Mutating an antibody Fv against the HigA antidote protein

The target is a bacterial HigA family addiction module antidote protein: MTHHKLPPIYPGEILKEEFLDPMGITPYRLAKDIGVPQIHISQILHGKRSITPITAIRLGLYFGNSPQFWMNLQTDYELEILEDKAEQEGKKASIKVTRPDGNVVTFGGNMPRGEETEPMASGVG

The starting heavy and light chains, each numbered sequentially, are: VH: EVQLVESGGGLVQPGGSLRLSCAASGFTVDKYYMHWVRKAPGKGLEWVARIYLKSGTTRYADSVKGRFTISADTSKNTAYLQMNSLRAEDTAVYYCSRLIKNEIHGLDYWGQGTLVTVSS VL: DIQMTQSPSSLSASVGDRVTITCRASQDIYFFVAWYQEKPGKAPKLLIYSATSLQSGVPSRFSGSRSGTDFTLTISSLQPEDFATYYCQQFPVYFSTFGQGTKVEIK

Predicted starting complex, target first:
Amino acid sequence: MTHHKLPPIYPGEILKEEFLDPMGITPYRLAKDIGVPQIHISQILHGKRSITPITAIRLGLYFGNSPQFWMNLQTDYELEILEDKAEQEGKKASIKVTRPDGNVVTFGGNMPRGEETEPMASGVG
Amino acid sequence: EVQLVESGGGLVQPGGSLRLSCAASGFTVDKYYMHWVRKAPGKGLEWVARIYLKSGTTRYADSVKGRFTISADTSKNTAYLQMNSLRAEDTAVYYCSRLIKNEIHGLDYWGQGTLVTVSS
Amino acid sequence: DIQMTQSPSSLSASVGDRVTITCRASQDIYFFVAWYQEKPGKAPKLLIYSATSLQSGVPSRFSGSRSGTDFTLTISSLQPEDFATYYCQQFPVYFSTFGQGTKVEIK
């Protein structure tokens, strides 16, 4: 069995591949139509600029989807990048947190992004 | 009212060809990703192909790449699946469906399916 | 390539039971998961999209959840009409795959 871990999908890739290219919309036209500098769109498409909440609102209005769709893309990407960094760099990139019960937990490796706390109500103390 | 109606299924010999149609009503096919999904006897669902007609962008499952062609005709509001070099393992019920508008996943409407049988 | 491993392949349950079906992706697929219900002789029906969003017209006893690359469909109180086969589906940028399916049978 051969495993290939694909690189994280940055939000600009989704914007290009699933929206702009299929709809025949150029980056220039997008920037003009949503009222942002063309350099901002170029940077988002090349993974050099985050989608901010205001940009997510503009994209949502333009494409007819929710701003949350764009924010979720950005959030998932950023968490995956941090997860990959922790795997590659070990202790230097790991994040340790002490819970209210005194337990120390570590972010890194296989910690899922959607797993915020254990289901137990251990924080009641 | 959104409806999708597949047609064109039937019995065909290995190596043969068949063209499936998916007539859409209640929406225009060129504003949506349209998909084909199949279910072979005793097996699960298998994604086959998708198209966004406005750009002509297509994607295919590896199992059908080179043999199947997805297309659409805006004037008839109809999507098509041209199936060539058919094999016994292509025997399945073929569904057309559409992707939720302005999403990248979620097939919200499906046709009733059309049966393709590839047998000697 | 991304594999969706669905479990269990089948289960037996009684009306009123809480049923949980899991799909695990072989790598991070973000929130790009949908869940479908299939009954014999009928087309699949979309239940959940974007991992957690309930499709219009689907009863609220159905819910979806995500923990990393583990995705779960839950039926909080199984009804007679819920005996069916359930599939997860993922949508990466280039192609789509379904899980193997989970058949929910009456006990």
């Amino acid at each position: 069995m051969t495993h290939h871990k694909l690189p994280p999908i940055y939000p600009g890739e989704i914007l290009k591949e699933e929206f702009l290219d299929p709809m025949g919309i150029t980056p220039y036209r997008l920037a003009k139509d949503i009222g942002v500098p063309q350099i901002h769109i170029s940077q988002i498409l090349h993974g050099k600029r985050s989608i901010t909440p205001i940009t997510a609102i503009r994209l949502g209005l333009y494409f007819g989807n929710s701003p949350q769709f764009w924010m979720n893309l950005q959030t998932d990407y950023e968490l995956e990048i941090l997860e990959d960094k922790a795997e590659q760099e070990g202790k230097k990139a790991s994040i340790k947190v002490t819970r209210p019960d005194g337990n120390v937990v570590t972010f890194g490796g296989n910690m899922p992004r959607g797993e915020e706390t254990e289901p137990m109500a251990s924080g009641v103390g | 009212e959104v409806q999708l109606v597949e047609s064109g299924g039937g019995l065909v010999q290995p190596g043969g060809s068949l063209r499936l149609s998916c007539a859409a009503s209640g929406f225009t096919v060129d504003k949506y990703y349209m998909h084909w999904v199949r279910k072979a006897p005793g097996k699960g669902l298998e994604w086959v192909a998708r198209i966004y007609l406005k750009s002509g962008t297509t994607r295919y499952a590896d199992s059908v790449k080179g043999r199947f062609t997805i297309s659409a005709d805006t004037s008839k509001n109809t999507a098509y699946l041209q199936m060539n070099s058919l094999r016994a393992e292509d025997t399945a019920v073929y569904y057309c469906s559409r992707l939720i508008k302005n999403e990248i996943h979620g097939l919200d409407y499906w046709g009733q399916g059309t049966l393709v049988t590839v047998s000697s | 390539d991304i594999q969706m491993t669905q479990s269990p392949s089948s289960l037996s349950a009684s009306v009123g039971d809480r049923v949980t079906i899991t799909c695990r992706a072989s790598q991070d697929i973000y929130f790009f998961v949908a869940w479908y219900q299939e009954k014999p002789g009928k087309a699949p029906k979309l239940l959940i999209y974007s991992a957690t969003s309930l499709q219009s017209g689907v009863p609220s006893r159905f819910s979806g959840s995500r923990s990393g690359t583990d995705f779960t469909l839950t039926i909080s109180s199984l009804q007679p009409e819920d005996f069916a086969t359930y599939y997860c589906q993922q949508f990466p940028v280039y192609f789509s795959t379904f899980g193997q399916g989970t058949k929910v049978e009456i006990k």

All structures and binding changes here are computed predictions, not experimental observations.

1. What do heavy I104->L and light Y30->A do together? I104 rests against target I14, E18 and F69, while Y30 lies along target I9, D76, Y77 and E80, hydrogen bonding to E80 and the I9 backbone. The variant scores far below the starting design and has no reliable pose. Losing the tyrosine's ring and hydroxyl is a likely cause, though leucine's different branching may contribute.

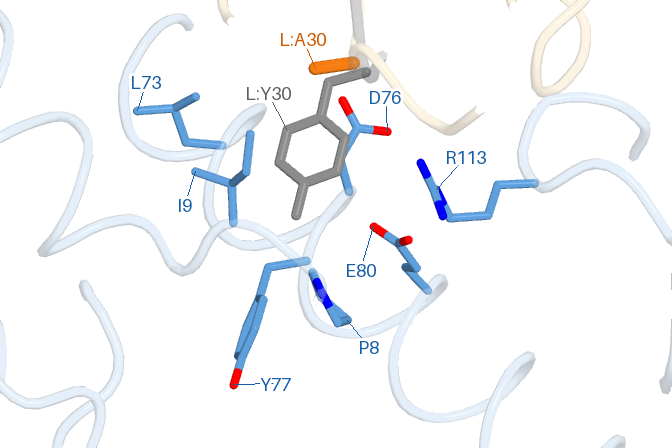
Light Y30->A near target I9, D76, Y77 and E80, with the old side chain gray, the new one orange and target residues blue. In every panel, a dashed line is a polar contact in that particular model; the text follows the consensus of the predictions, so the two can differ.

2. How about heavy N102->Y with light D28->N? N102 hydrogen bonds to the target's F63 backbone and, through its own backbone, to N65. D28 sits near the like-charged target E80 and E83 but forms a salt bridge with R113. The score is about level, so the starting design stays. Y102 keeps the N65 bond and leans on F63 and G64, while N28 bonds to E80 and light Y30 stops doing so. Gains and losses may cancel.

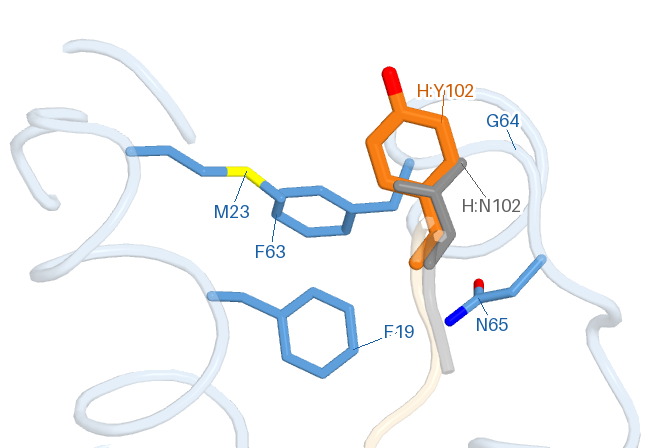
Heavy N102->Y beside target F63, G64 and N65.

3. What if heavy N102->D accompanies light V93->P? N102 bonds to target F63 and N65, and V93 touches target I9 and I14. This pair is far inferior by the score, and its placement is uncertain. Aspartate cannot donate asparagine's side-chain hydrogen bond and proline restricts the loop, so either could be responsible.

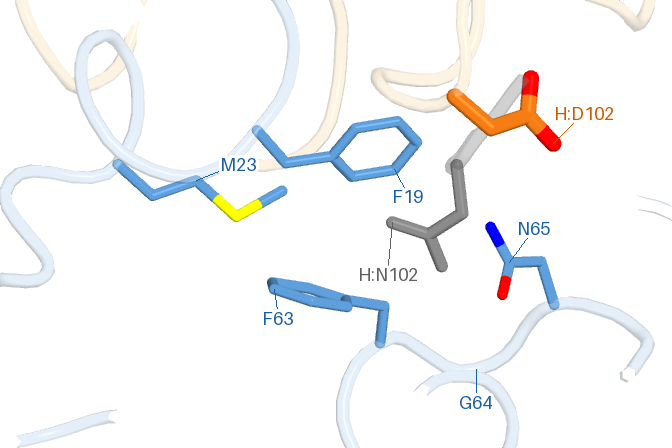
Heavy N102->D with target F63, G64 and N65.

4. How does the design respond to heavy Y33->F and light V93->I? Y33 only grazes target E17, E18 and P22, while V93 meets target I9 and I14. The variant scores above the start and becomes the current lead. F33 settles against P22, and I93 spans target E13, I14, E17 and E18. Both may improve nonpolar packing, since even glutamates offer carbon stems to lean on.

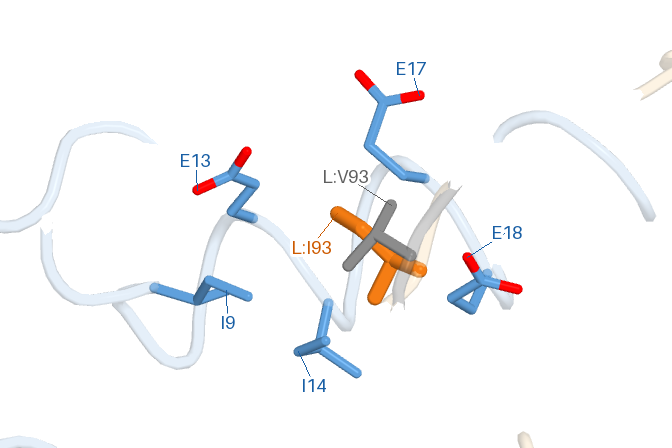
Light V93->I among target I9, E13, I14, E17 and E18.

5. What follows from heavy I104->P and light Y94->V? I104 now contacts target I14, E18 and F19, and Y94 hydrogen bonds to target E13. The result falls far below the current lead, with no dependable pose. Valine cannot make that bond, and proline may distort the heavy CDR3 loop.

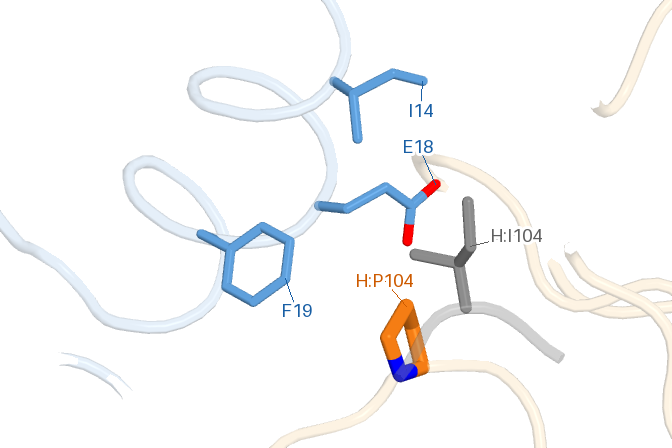
Heavy I104->P near target I14, E18 and F19.

6. Where do heavy N102->L and light I93->W take the design? N102 holds target F63 and N65, while I93 lies against the target helix from E13 to E18. By the score, the variant is far inferior, and no clear binding pose emerges. Tryptophan may crowd the helix, and leucine gives up a hydrogen bond, although Y102 did so in variant 2 without an overall penalty.

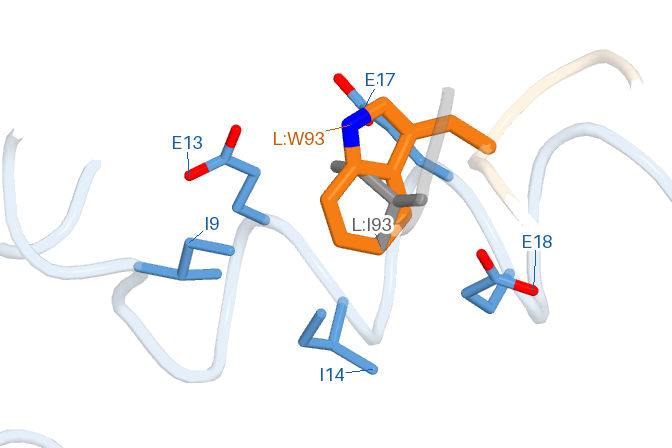
Light I93->W with target I9, E13, I14, E17 and E18.

7. And heavy N102->D paired with light I93->V? N102 again starts on target F63 and N65, and I93 on the E13 to E18 stretch. This scores far below the current lead and cannot be placed reliably. The starting design bound in the model with valine here, so suspicion falls on aspartate, which also appeared in variant 3.

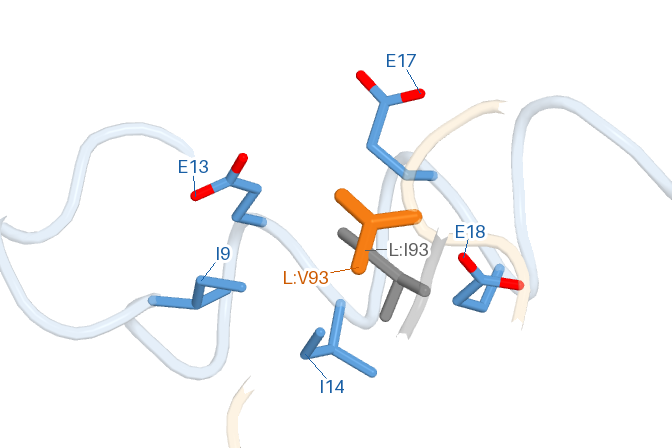
Light I93->V beside target I9, E13, I14, E17 and E18.

8. What comes of light F91->H and light P92->I? Neither old residue touches the target consistently. The variant is superior by the score and takes over as the current lead. H91 hydrogen bonds to target E18, and I92 reaches target I9 and I14, as heavy I104 and light F32 let go of I14. Adding a donor near an acid and a nonpolar side chain near isoleucines plausibly explains the gain.

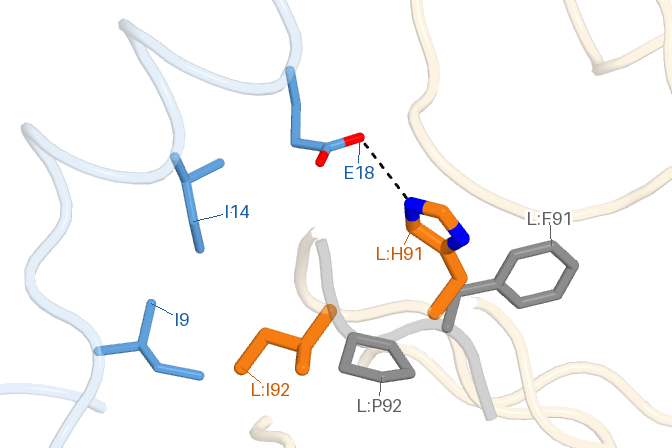
Light P92->I and F91->H with target I9, I14 and E18.

9. How do heavy Y52->Q and light Y30->P fare? Y52 covers target P22 and M23. Y30 lies across target L73, D76, Y77 and E80, bonding to E80 and the I9 backbone. The pair lands far below the current lead, without a trustworthy pose. Both mutations remove aromatic surface, and as in variant 1, the loss of Y30 is a reasonable suspect.

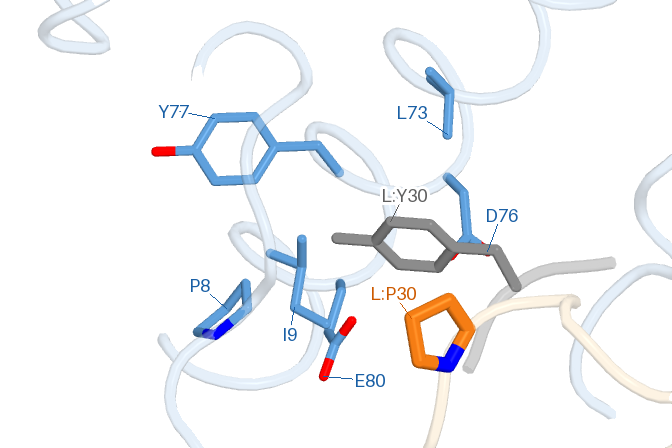
Light Y30->P near target I9, L73, D76, Y77 and E80.

10. What happens with heavy F33->S and light F31->Y? F33 rests on target P22, and F31 on target F69, N72 and L73. This variant proves far inferior by the score, its pose unresolved. Serine probably leaves P22 less covered, while the added hydroxyl may fit poorly in a largely nonpolar patch.

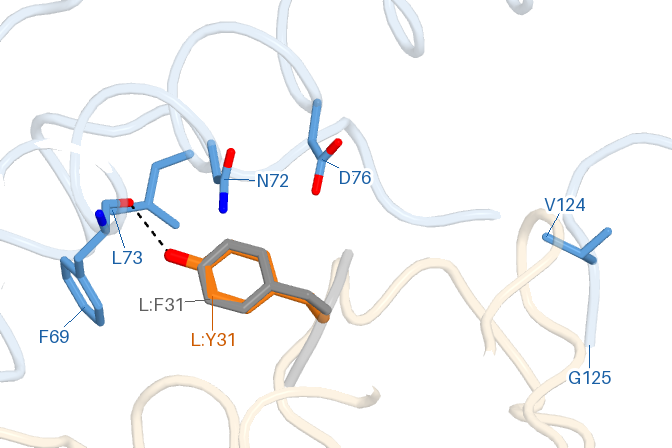
Light F31->Y among target F69, N72, L73 and D76.

11. What is the effect of heavy F33->N with light H91->F? F33 contacts target P22, and H91 bonds to target E18. The variant scores far below the current lead. The pose shifts: N33 merely brushes E18, F91 finds no lasting partner, and heavy Y52 and S55 leave target M23. Losing both the ring on P22 and the bond to E18 may let the antibody slide.

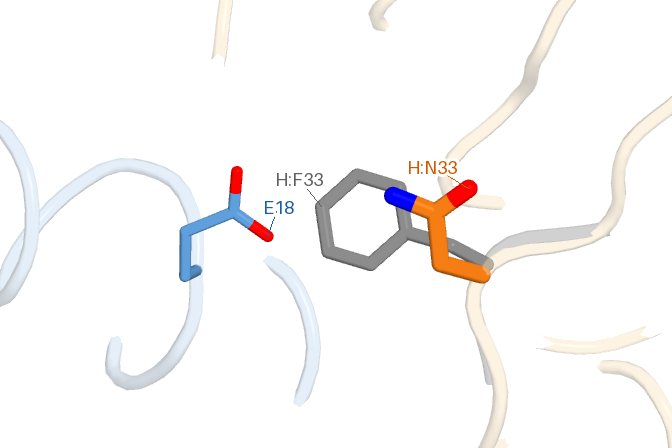
Heavy F33->N near target E18.

12. What about light H91->N and light I93->L? H91 bonds to target E18, while I93 touches target I9, E13, I14, E17 and E18. The variant is inferior by the score. N91 makes no stable contact, L93 misses E17, and heavy R59 loses its salt bridge to E18. Asparagine may be too short to stand in for histidine, though leucine's shape could also matter.

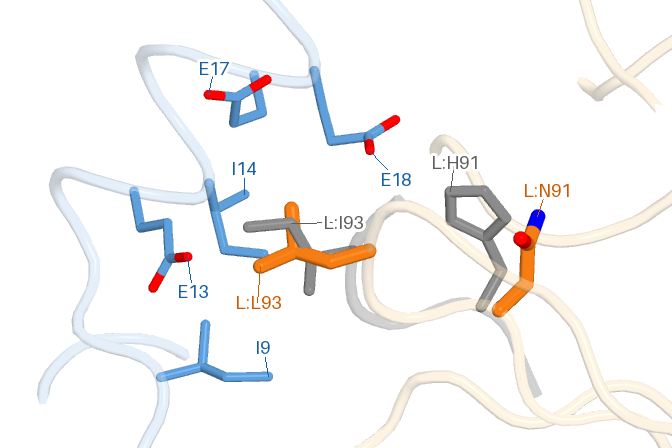
Light I93->L and H91->N with target I9, E13, I14, E17 and E18.

13. How does heavy E103->M combine with light I93->V? E103 hardly reaches target F69, whereas I93 contacts target I9 and the E13 to E18 stretch. Together they score far below the current lead and yield no convincing pose. Valine may thin the packing, but the contacts do not explain so large a drop.

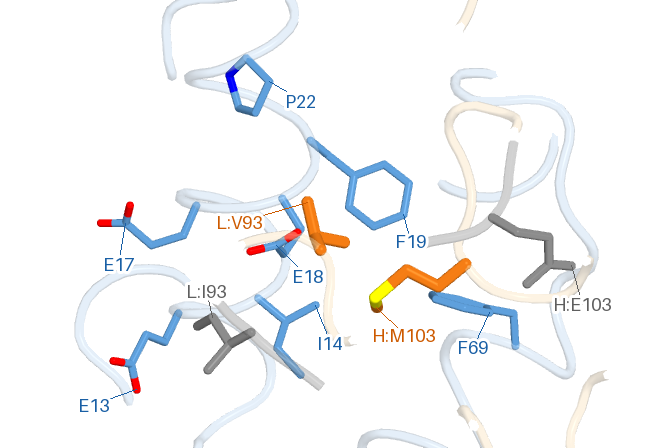
Light I93->V and heavy E103->M with target E13, I14, E17, E18 and F69.

14. Where does light F32->G with light I93->V end up? F32 presses on target F69 and L73, and I93 on target I9 and the adjoining helix. The score puts it far below the current lead, with its position on the target in doubt. Glycine removes a whole ring and may loosen the loop, perhaps compounding the shorter side chain at 93.

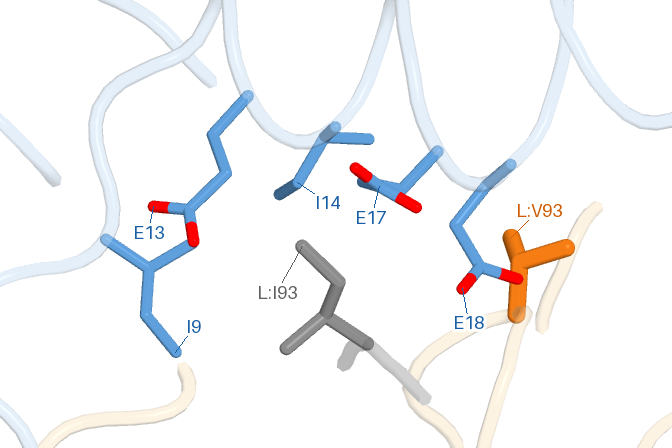
Light I93->V near target I9, E13, I14, E17 and E18.

15. What do heavy L53->P and heavy T57->W bring? L53 has no regular target contact, and T57 touches target P22. The variant scores above the current lead and replaces it. W57 stays on P22 and P53 still makes no steady contact, while heavy S55 leaves target M23 and heavy R59 drops its salt bridge to target E18. A broad ring may cover P22 better, or proline may steady the loop.

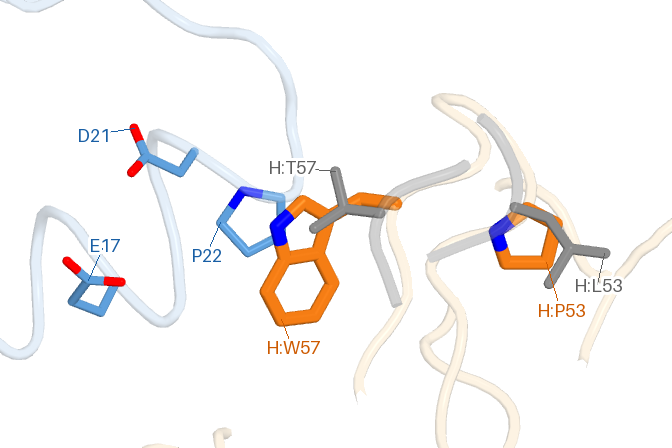
Heavy T57->W and L53->P with target E17, D21 and P22.

The best design carries heavy Y33->F, L53->P and T57->W with light F91->H, P92->I and V93->I, and scores far above the start: VH: EVQLVESGGGLVQPGGSLRLSCAASGFTVDKYFMHWVRKAPGKGLEWVARIYPKSGWTRYADSVKGRFTISADTSKNTAYLQMNSLRAEDTAVYYCSRLIKNEIHGLDYWGQGTLVTVSS VL: DIQMTQSPSSLSASVGDRVTITCRASQDIYFFVAWYQEKPGKAPKLLIYSATSLQSGVPSRFSGSRSGTDFTLTISSLQPEDFATYYCQQHIIYFSTFGQGTKVEIK

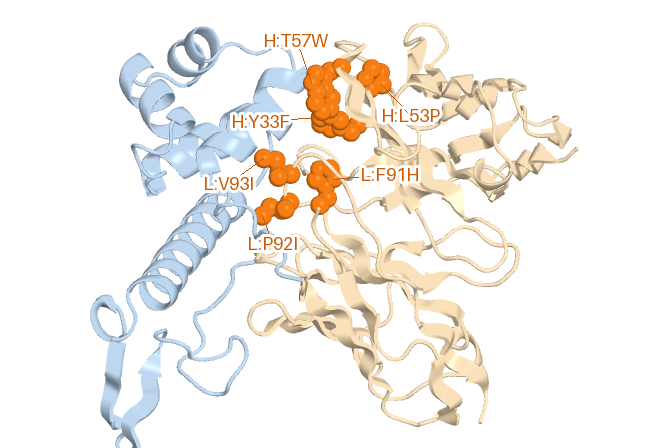
The final complex, with the target pale blue, the antibody pale orange and side chains that differ from the start as orange spheres.

What does this target want? The predictions favor aromatic rings at heavy 33, 52 and 57 over target P22 and M23, and at light 31 and 32 against target F69 and L73. Light Y30 supplies both a ring and hydrogen bonds between target I9 and E80. Isoleucines at light 92 and 93 and heavy 104 suit the surface around target I9, I14 and F19.

The target's acids call for donors or positive charges: light H91 and heavy R50 for E18, light Y94 for E13, heavy R59 for E17 and light R66 for D76. Heavy N102 suits the target backbone from F63 to N65, though tyrosine appears tolerable.

Since mutations came in pairs, individual effects remain inferences. The predictions argue against stripping away the contacting rings, replacing light H91 or I93, putting aspartate at heavy 102, or introducing proline at positions that touch the target.